Designing an antibody Fv against a YhbY family RNA-binding protein

The target, from a Tissierellia bacterium: MISGKDRSYLKGLAHNLQPLLHIGKNGLSESFYAEADKILDDHELVKFAILDAADLKAKPTANQVAEALEAEFIQAVGKKFVLYRRSRTLSAADRIRLP

The starting Fv: VH: EVQLQESGPSLVKPSQTLSLTCSVTGDSVSSQSWSWIRKFPGNKLEYMGYISFSGSTYYHPSLKSRISITRDTSKNQYYLQLNSVTTEDTATYYCASSRGAVWGAGTTVTVSS VL: DIVLTQSPATLSVTPGDSVSLSCRASQSVQALLHWYQQKSHESPRLLIKYIAARLSGIPSRFSGSGSGTDFTLSINSVETEDFGMYFCQQIYISSRTFGGGTKLEIK

Modelled complex:
């Protein structure tokens, strides 16, 4: 797991992020996982939003998605959660530098 | 392009420790998760475990008392250690990346007296 | 742990036939099911992620479907290079279990 210091740094970066993925009535579908996997490679730190129609709780959902995608759980607030995964496709210069 | 290469002994005696190395080229060993998988005689695959990009490990419950997966970022390698082997551990051992997108060629290990 | 049961164990076909390979999970794995091919003397090759997402370079004759506990890999018009072993894998829990495999062989 990443350190508590790294997690706190990433929480700070996540404060102003807009959700890149929304989870709707279809829930954690095949298309959701395929898209989430790619977006984590493109952005590393990603905010997700759970729409009311999904009937899912943020923290359990975040933990499920994090485990499936080998990502780190960063935070869950309201109906949003943030995951981090080091990119397999970005150059070292484009990756987030952890303290 | 990422490439993986297994190395280690092809013959190990029962009760000894099997030690294998996976050399990673084309990416840093800390950039993603890496796994060990084995294929038994009879074409059965077993997912042995993985080491995540953050260094955390998961081990298959049936192996948890005997297995260790570690890495060395300075050598860009990760390792399998399997203690107290028996003939039932005879298999082809593979290292692999990111839920199976990249695989090594495999190395066959026979456990025999 | 989650058991994946593949059927049939062996499927004998003529090139040009269309086939379906079954994988059943002992409990729901949601959409977290992958398919691999392994030809003789080769390493496994990931064909399809998340039930239906083909990897780059995988021919369109391969398709995946299903949900929850019942999954299918379909090959439309089998080609000679398609013969070999096919495995499903769940990644829903960390054991990441493989199915027992289906051997696709020439009739």
């Amino acid at each position: 797991m990443i350190s508590g210091k790294d997690r706190s740094y990433l929480k700070g970066l996540a404060h102003n992020l807009q959700p890149l993925l929304h989870i709707g009535k279809n829930g954690l579908s095949e298309s959701f996982y395929a898209e989430a996997d790619k977006i984590l490679d493109d952005h590393e730190l990603v905010k997700f939003a759970i729409l009311d129609a999904a009937d899912l709780k943020a923290k359990p959902t975040a933990n499920q998605v994090a485990e499936a995608l080998e990502a780190e759980f960063i935070q869950a607030v309201g109906k949003k959660f943030v995951l981090y995964r080091r990119s397999r496709t970005l150059s070292a210069a484009d990756r987030i530098r952890l303290p | 392009e990422v490439q993986l290469q297994e190395s280690g002994p092809s013959l190990v005696k029962p009760s000894q420790t099997l030690s294998l190395t996976c050399s990673v080229t084309g990416d840093s060993v800390s950039s993603q998760s890496w796994s060990w998988i084995r294929k038994f005689p009879g074409n059965k695959l077993e997912y042995m475990g993985y080491i995540s990009f953050s260094g955390s490990t998961y081990y298959h419950p049936s192996l948890k008392s005997r297995i260790s997966i570690t890495r060395d970022t300075s050598k860009n390698q990760y390792y399998l250690q399997l203690n107290s082997v028996t003939t039932e551990d005879t298999a082809t051992y593979y290292c692999a990346s990111s839920r199976g997108a990249v695989w090594g060629a495999g190395t066959t290990v026979t456990v025999s007296s | 742990d989650i058991v994946l049961t593949q059927s049939p164990a062996t499927l004998s076909v003529t090139p040009g036939d269309s086939v379906s390979l079954s994988c059943r999970a002992s409990q729901s794995v949601q959409a977290l099911l992958h398919w691999y091919q392994q030809k003789s003397h080769e390493s496994p090759r990931l064909l399809i992620k998340y039930i239906a997402a083909r990897l780059s370079g995988i021919p369109s004759r391969f398709s995946g479907s299903g949900s929850g506990t019942d999954f299918t890999l379909s090959i439309n018009s089998v080609e000679t290079e398609d013969f070999g072993m096919y495995f499903c894998q769940q990644i829903y829990i960390s054991s990441r279990t493989f199915g027992g495999g289906t051997k696709l062989e020439i009739k």

The site combines a helical face, including E30, Y33, D37 and Q64 to L69, with strand residues E72 and Y84 and loops carrying M1, E70, R85, R86, R88 and R95. VL mainly covers the helices, while VH meets the strands and most of the loops. Antibody residues are marked VH or VL and numbered sequentially along each chain; unmarked residues are the target's.

All structures and binding changes here come from a model's predictions, not from measurements. Each step mutates the best design so far, the incumbent, and is compared with it.

What happens when VH S30A, VH Y50E and VL A31V are made together? Predicted binding is greatly reduced, and the starting design stays the incumbent. Originally, VH S30 in CDR-H1 makes a backbone hydrogen bond to R86, VH Y50 in CDR-H2 grazes E70, and VL A31 in CDR-L1 lies against S29 and E30. The variant cannot be placed reliably. Glutamate near E70 could be repelled, or valine could crowd its neighbors, but the mutations cannot be judged separately.

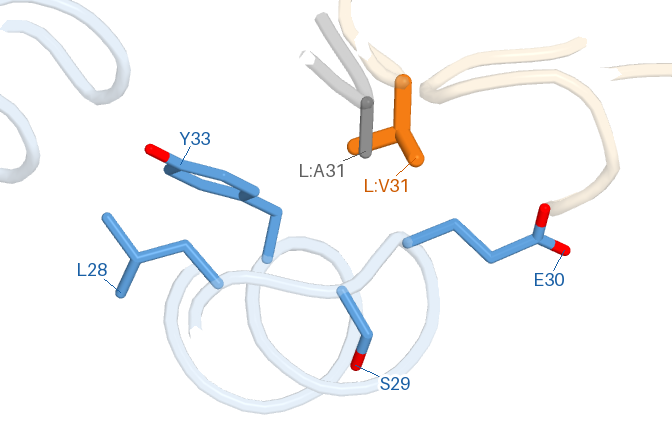
VL A31V beside L28, S29, E30 and Y33, with the old side chain in gray, the new one in orange and target residues in blue. The close-ups each come from a single predicted structure, whose polar contacts are dashed; only those that persist from model to model count as bonds in the text.

How does the aromatic substitution VL L32F fare? It is predicted to be highly damaging. The CDR-L1 leucine nestles against Y33 and A68, whereas the phenylalanine variant has no dependable modelled position. A rigid ring may fit poorly between these helical residues.

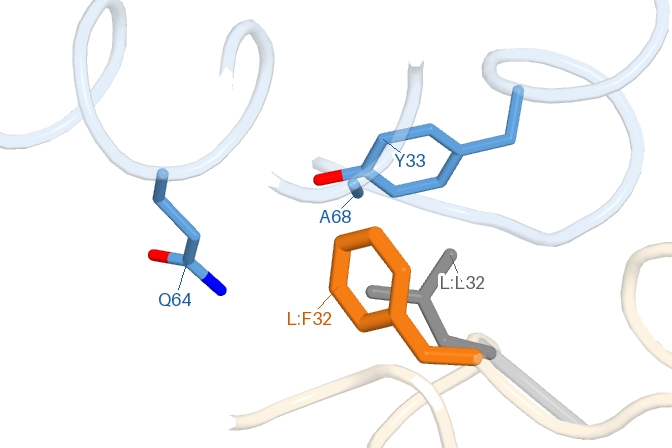
VL L32F with Y33, Q64 and A68.

What does VH S33I do in CDR-H1? It is computed to be unfavorable. The serine only brushes E70, and with isoleucine the binding arrangement becomes uncertain. So faint a contact explains little, though a bulky nonpolar group may be unwelcome beside a carboxylate.

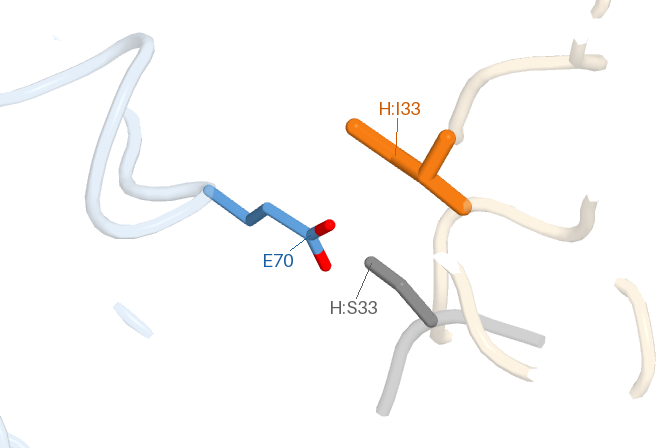
VH S33I near E70.

What is the effect of VH F53L in CDR-H2? Predicted binding is reduced. The phenylalanine rests against E72, Y84, R85 and R86, and the model cannot settle on a complex with leucine. A broad, flat ring probably covers Y84 and the long stems of the charged side chains more effectively.

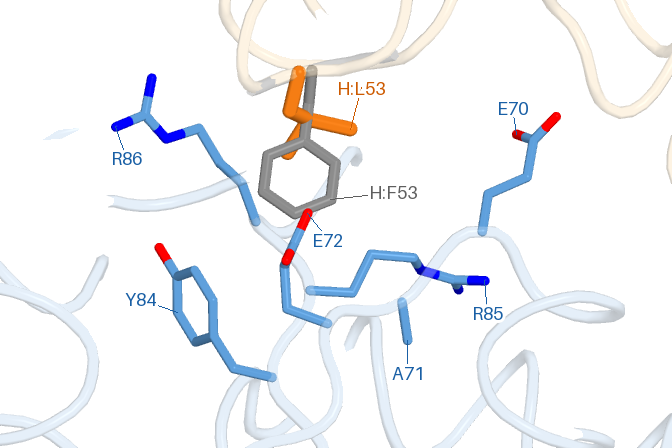
VH F53L, with the variant laid onto the earlier design's pose, among E70, A71, E72, Y84, R85 and R86.

What comes of adding a hydroxyl through VL A52S? Predicted binding is improved, and this variant becomes the incumbent. The CDR-L2 alanine hardly reaches E30, but serine forms a hydrogen bond with it. The likely benefit is a polar partner for the carboxylate at little cost in space.

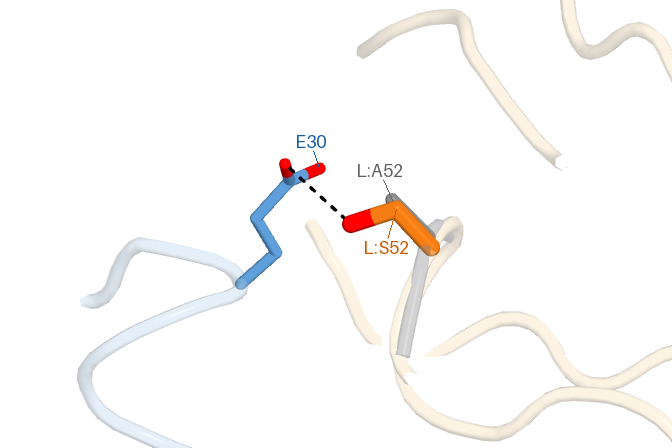
VL A52S beside E30.

How does VL L32I compare with the incumbent? It is predicted to diminish binding sharply. Leucine's fit against Y33 and A68 gives way to a complex that cannot be modelled with confidence. Isoleucine is the same size but branches nearer the backbone, so shape seems to matter here as well as hydrophobicity.

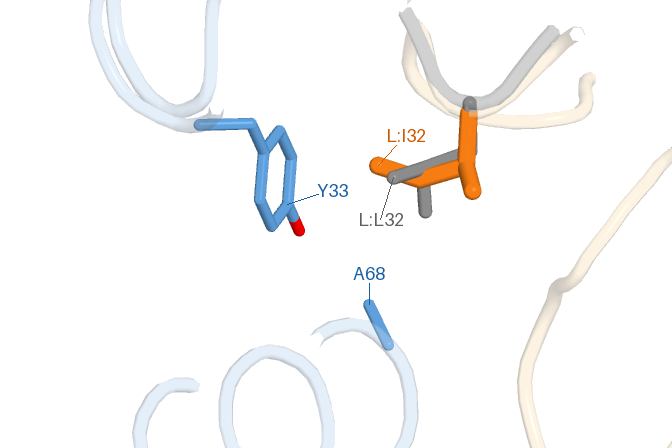
VL L32I with Y33 and A68.

What follows from VL R96P in CDR-L3? The mutation is computed to be strongly unfavorable. The arginine lies along E70 and forms a salt bridge with it, while the proline variant finds no reliable placement. Proline removes the charge and constrains the backbone, and either change could be responsible.

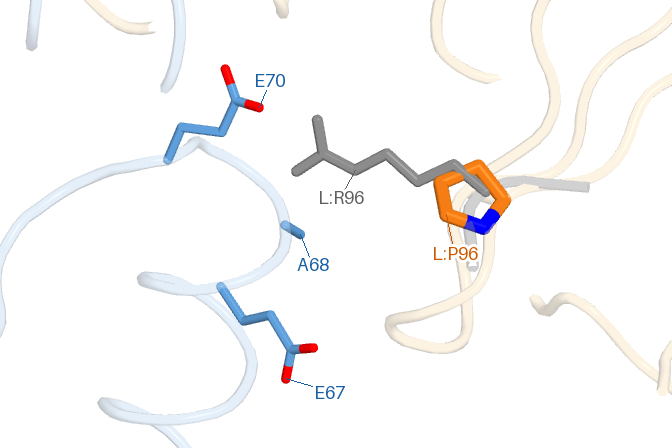
VL R96P near E67, A68 and E70.

What about combining VH S30T, VH Y50W and VH F53L? Predicted binding is reduced. VH position 30, by now only skimming R86, gains a backbone hydrogen bond with M1, and VH position 50 trades a faint contact with E70 for one with E67. VH L53 touches M1 and E72 and bonds to the M1 backbone, but lacks the ring's contacts with Y84 and R85.

Elsewhere, VH R99 moves against E70, and VH S54 loses its hydrogen bonds to M1 and E72 and its contact with I2. The new contacts apparently do not repay this rearrangement. VH F53L is also unfavorable alone, though its share here is unknown.

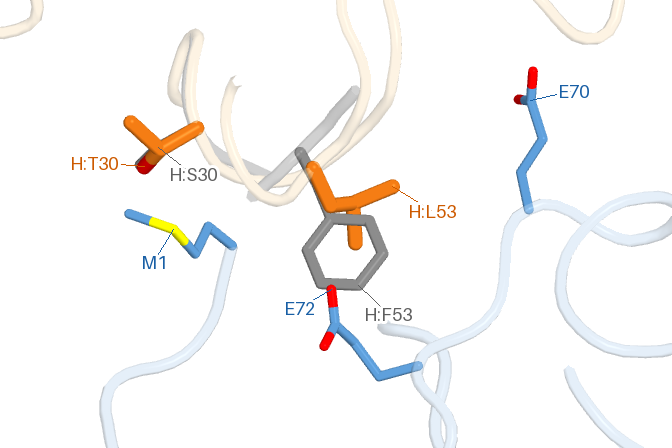
VH F53L and VH S30T, with the old binder laid onto the new pose, near M1, E70 and E72.

How does a positive charge, introduced by VL L32R, affect the design? It is predicted to be severely damaging. Where leucine meets Y33 and A68, arginine leaves the model without a trustworthy complex. A long, charged side chain is plausibly a poor match for this nonpolar patch.

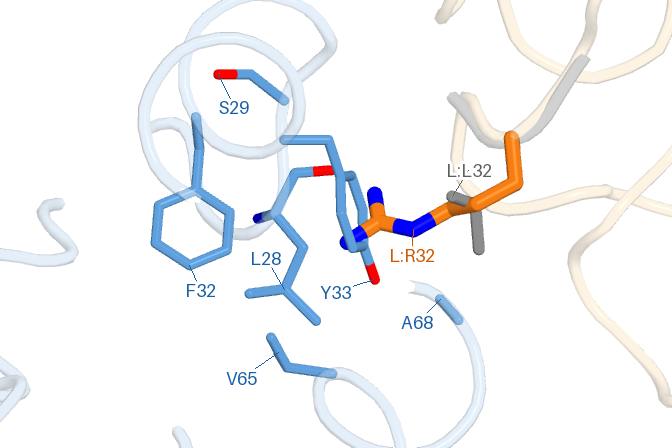
VL L32R, with the variant laid onto the earlier design's pose, among L28, S29, F32, Y33, V65 and A68.

What does VH A101D do in CDR-H3? It is predicted to boost binding greatly and joins VL A52S in the incumbent. Alanine has no consistent target contact, whereas aspartate forms a salt bridge with R88. Meanwhile VL S94 gains a hydrogen bond to E67, VL Q30 loses one to Q64, and VL K49 comes close to the like-charged R88. The salt bridge is the likeliest cause, since it gives R88 an acidic partner where the binder otherwise presents positive charge, such as VH R99.

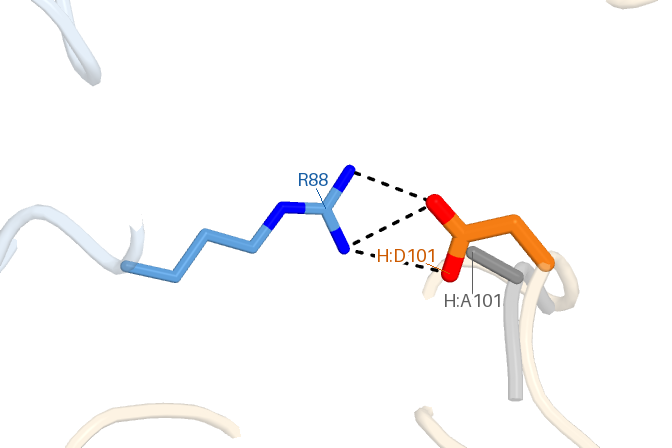
VH A101D with R88.

What happens with tryptophan, in VL L32W? Predicted binding is drastically reduced. Leucine's contacts with Y33 and A68 are replaced by no well-defined arrangement. As with phenylalanine, the ring may be too large, although the isoleucine result suggests that size is not the only constraint.

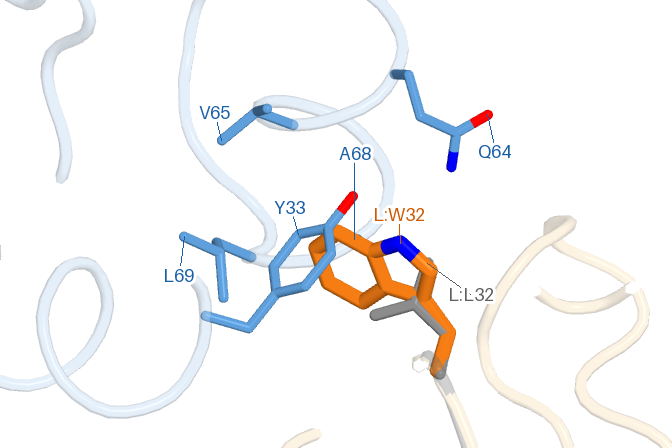
VL L32W, with the variant laid onto the earlier design's pose, among Y33, Q64, V65, A68 and L69.

How do VH S30D, VH S31I and VL I51V perform as a set? They are predicted to be advantageous, and all three enter the incumbent. In CDR-H1, VH I31 exchanges serine's hydrogen bond to R95 for close contact with R86 and R95, while VH D30 only grazes R86, as serine did. VL V51 in CDR-L2 keeps isoleucine's contact with E30, and VL K49 is no longer close to R88. Nonpolar contact along the arginine stems and eased repulsion could both help, but no one mutation can be credited.

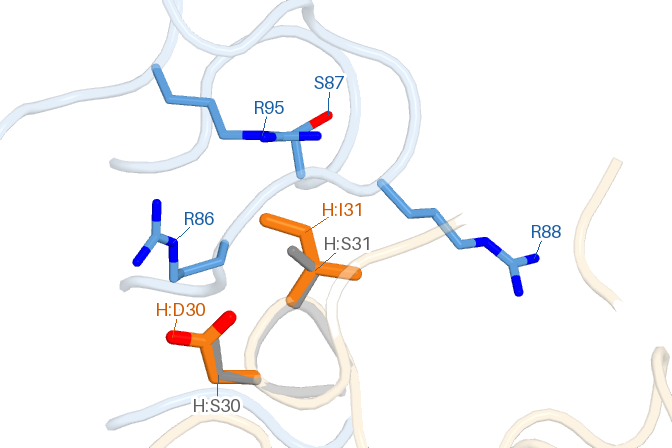
VH S31I and VH S30D near R86, S87, R88 and R95.

What does the polar substitution VL L32N bring? It is computed to be unfavorable. Asparagine still touches Y33 and adds a hydrogen bond to it, as does VL Q30. However, leucine's contact with A68 disappears, along with the hydrogen bond from VL Y50 to D37. The added polar bonds seem not to make up for these losses.

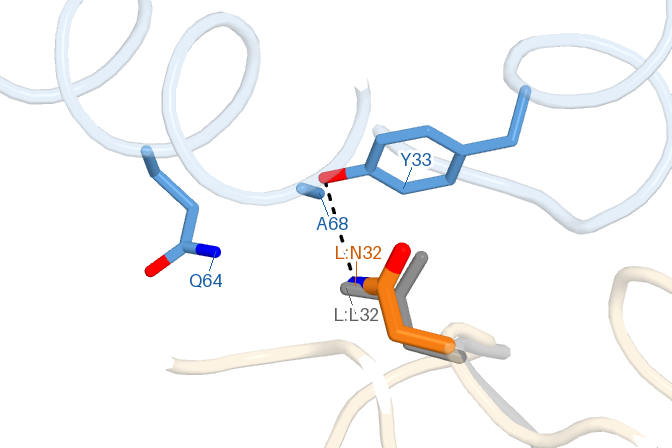
VL L32N with Y33, Q64 and A68.

What is the result of VL Y50A in CDR-L2? It is predicted to diminish binding steeply. The tyrosine spreads across E30, Y33, A34, D37 and L69 and hydrogen bonds to D37, whereas alanine merely brushes E30. VL L32 also loses A68, VH S54 loses its close fit against M1, and VH Q32 loses a hydrogen bond to R88. New contacts with S87, M1 and E67 do not compensate, suggesting that the tyrosine helps seat the whole Fv.

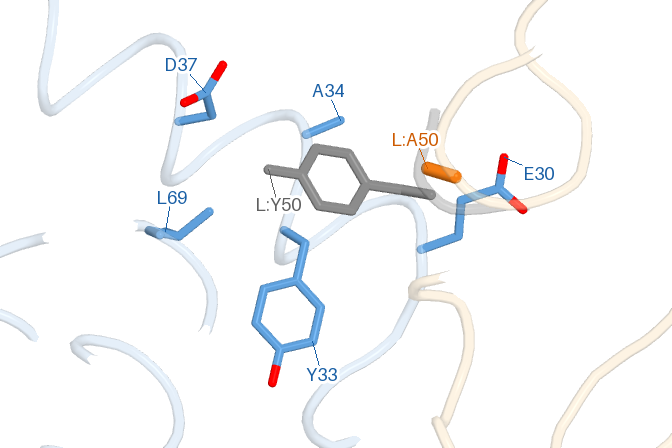
VL Y50A with E30, Y33, A34, D37 and L69.

How does the combination of VH Q32Y, VL V51R and VL S52Y fare? Predicted binding is greatly reduced. VH Y32 leans against R88 where glutamine made a hydrogen bond, and VL Y52 likewise touches E30 without serine's hydrogen bond. VL R51 turns valine's contact with E30 into a salt bridge. Lost hydrogen bonds and added bulk may outweigh that new charge pair, but the individual effects are unresolved.

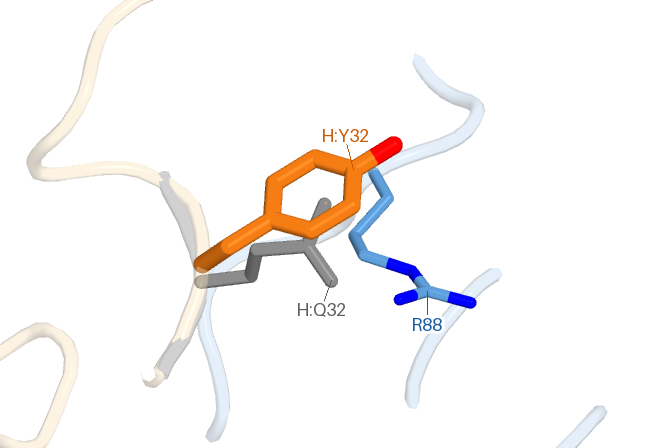
VH Q32Y beside R88.

What happens when VL Y92A shortens a side chain in CDR-L3? Predicted binding is essentially unchanged, and the incumbent stays. The tyrosine lies against Q64 and makes a backbone hydrogen bond to it, while alanine only skims E67. VL Q30 picks up a hydrogen bond to Q64, which may offset the loss.

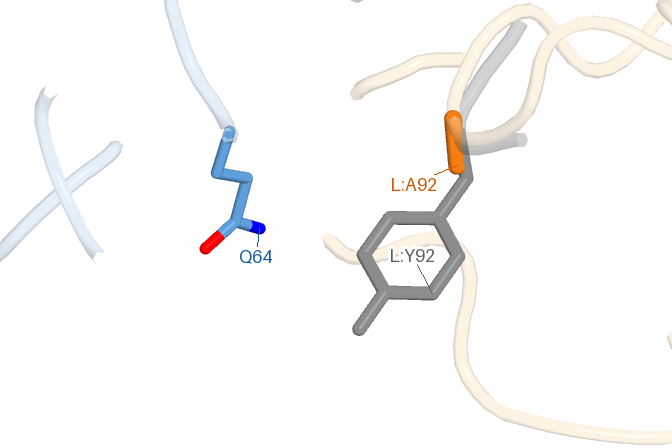
VL Y92A near Q64.

And what of serine at that position, VL Y92S? It is predicted to be tolerated, with no clear gain, so it is not carried forward. Again the tyrosine's Q64 contacts give way to a faint touch on E67, and VL Q30 bonds to Q64. Both substitutions suggest that this ring is dispensable.

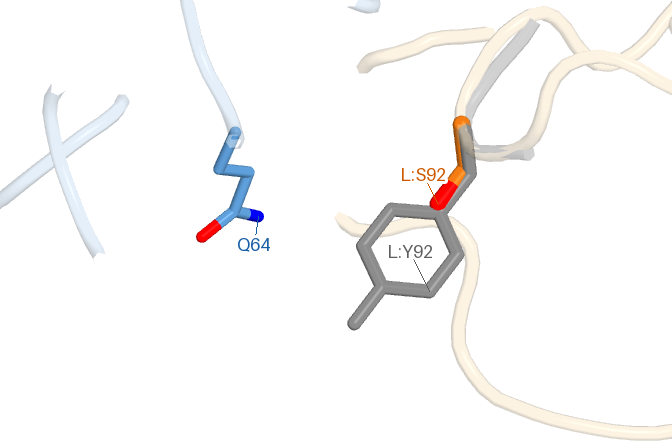
VL Y92S near Q64.

What do VH G55N, VL L32I and VL S52N do together? They are computed to be unfavorable. VH N55 in CDR-H2 makes only glancing contact with M1, as glycine did. VL I32 retains Y33 and A68 in this background, and VL N52 keeps the hydrogen bond to E30 while pressing against it. Yet VH I31 loses its contact with R86, and VL V51 its contact with E30. These losses may contribute, but cannot be traced to one mutation.

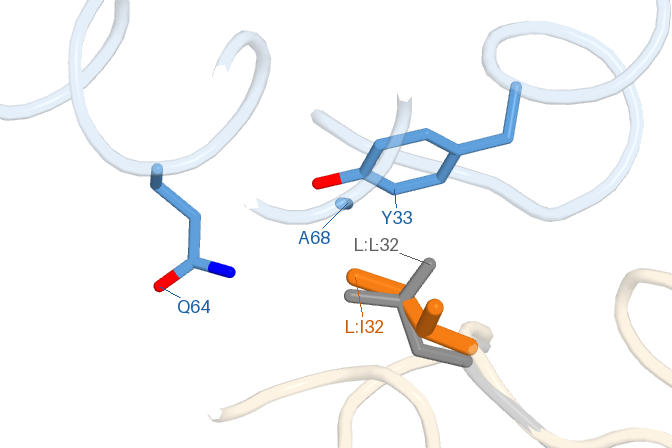
VL L32I with Y33, Q64 and A68.

The best design overall therefore carries VH S30D, VH S31I, VH A101D, VL I51V and VL A52S. Its predicted binding is greatly improved over the start, and its interface is modelled with confidence.

Its sequence is: VH: EVQLQESGPSLVKPSQTLSLTCSVTGDSVDIQSWSWIRKFPGNKLEYMGYISFSGSTYYHPSLKSRISITRDTSKNQYYLQLNSVTTEDTATYYCASSRGDVWGAGTTVTVSS VL: DIVLTQSPATLSVTPGDSVSLSCRASQSVQALLHWYQQKSHESPRLLIKYVSARLSGIPSRFSGSGSGTDFTLSINSVETEDFGMYFCQQIYISSRTFGGGTKLEIK

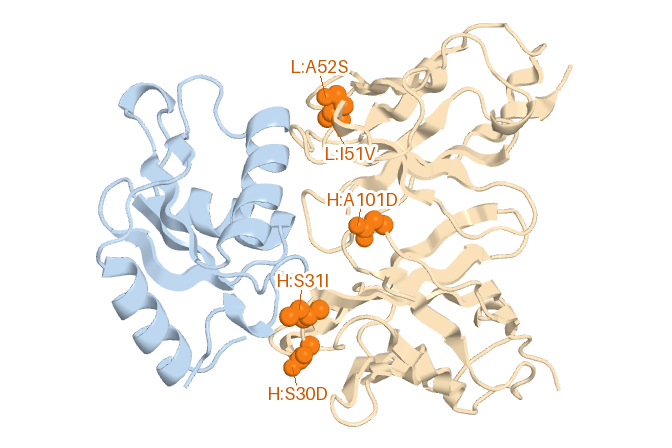
The whole final complex, with the target in pale blue, the binder in pale orange and side chains that differ from the start as orange spheres.

What, then, does this target want from a binder? On the helical face, the predictions favor tyrosine at VL 50, covering the surface around Y33 and bonding to D37, and leucine at VL 32, meeting Y33 and A68. At the strands they favor the aromatic VH F53, beside VH S54 and its hydrogen bonds to M1 and E72. Around these they favor matched polar partners: aspartate at VH 101 for R88, arginine at VL 96 for E70, and a small hydrogen bond donor at VL 52 for E30. Isoleucine at VH 31 appears to suit R86 and R95, though it is tested only in combination, and VL 92 accepts small side chains.

The predictions argue against aromatic, charged, polar or beta-branched replacements for VL L32, against shrinking VL Y50 or VH F53, and against isoleucine at VH 33 or proline at VL 96. New hydrogen bonds and salt bridges are most promising when they leave the existing fit intact.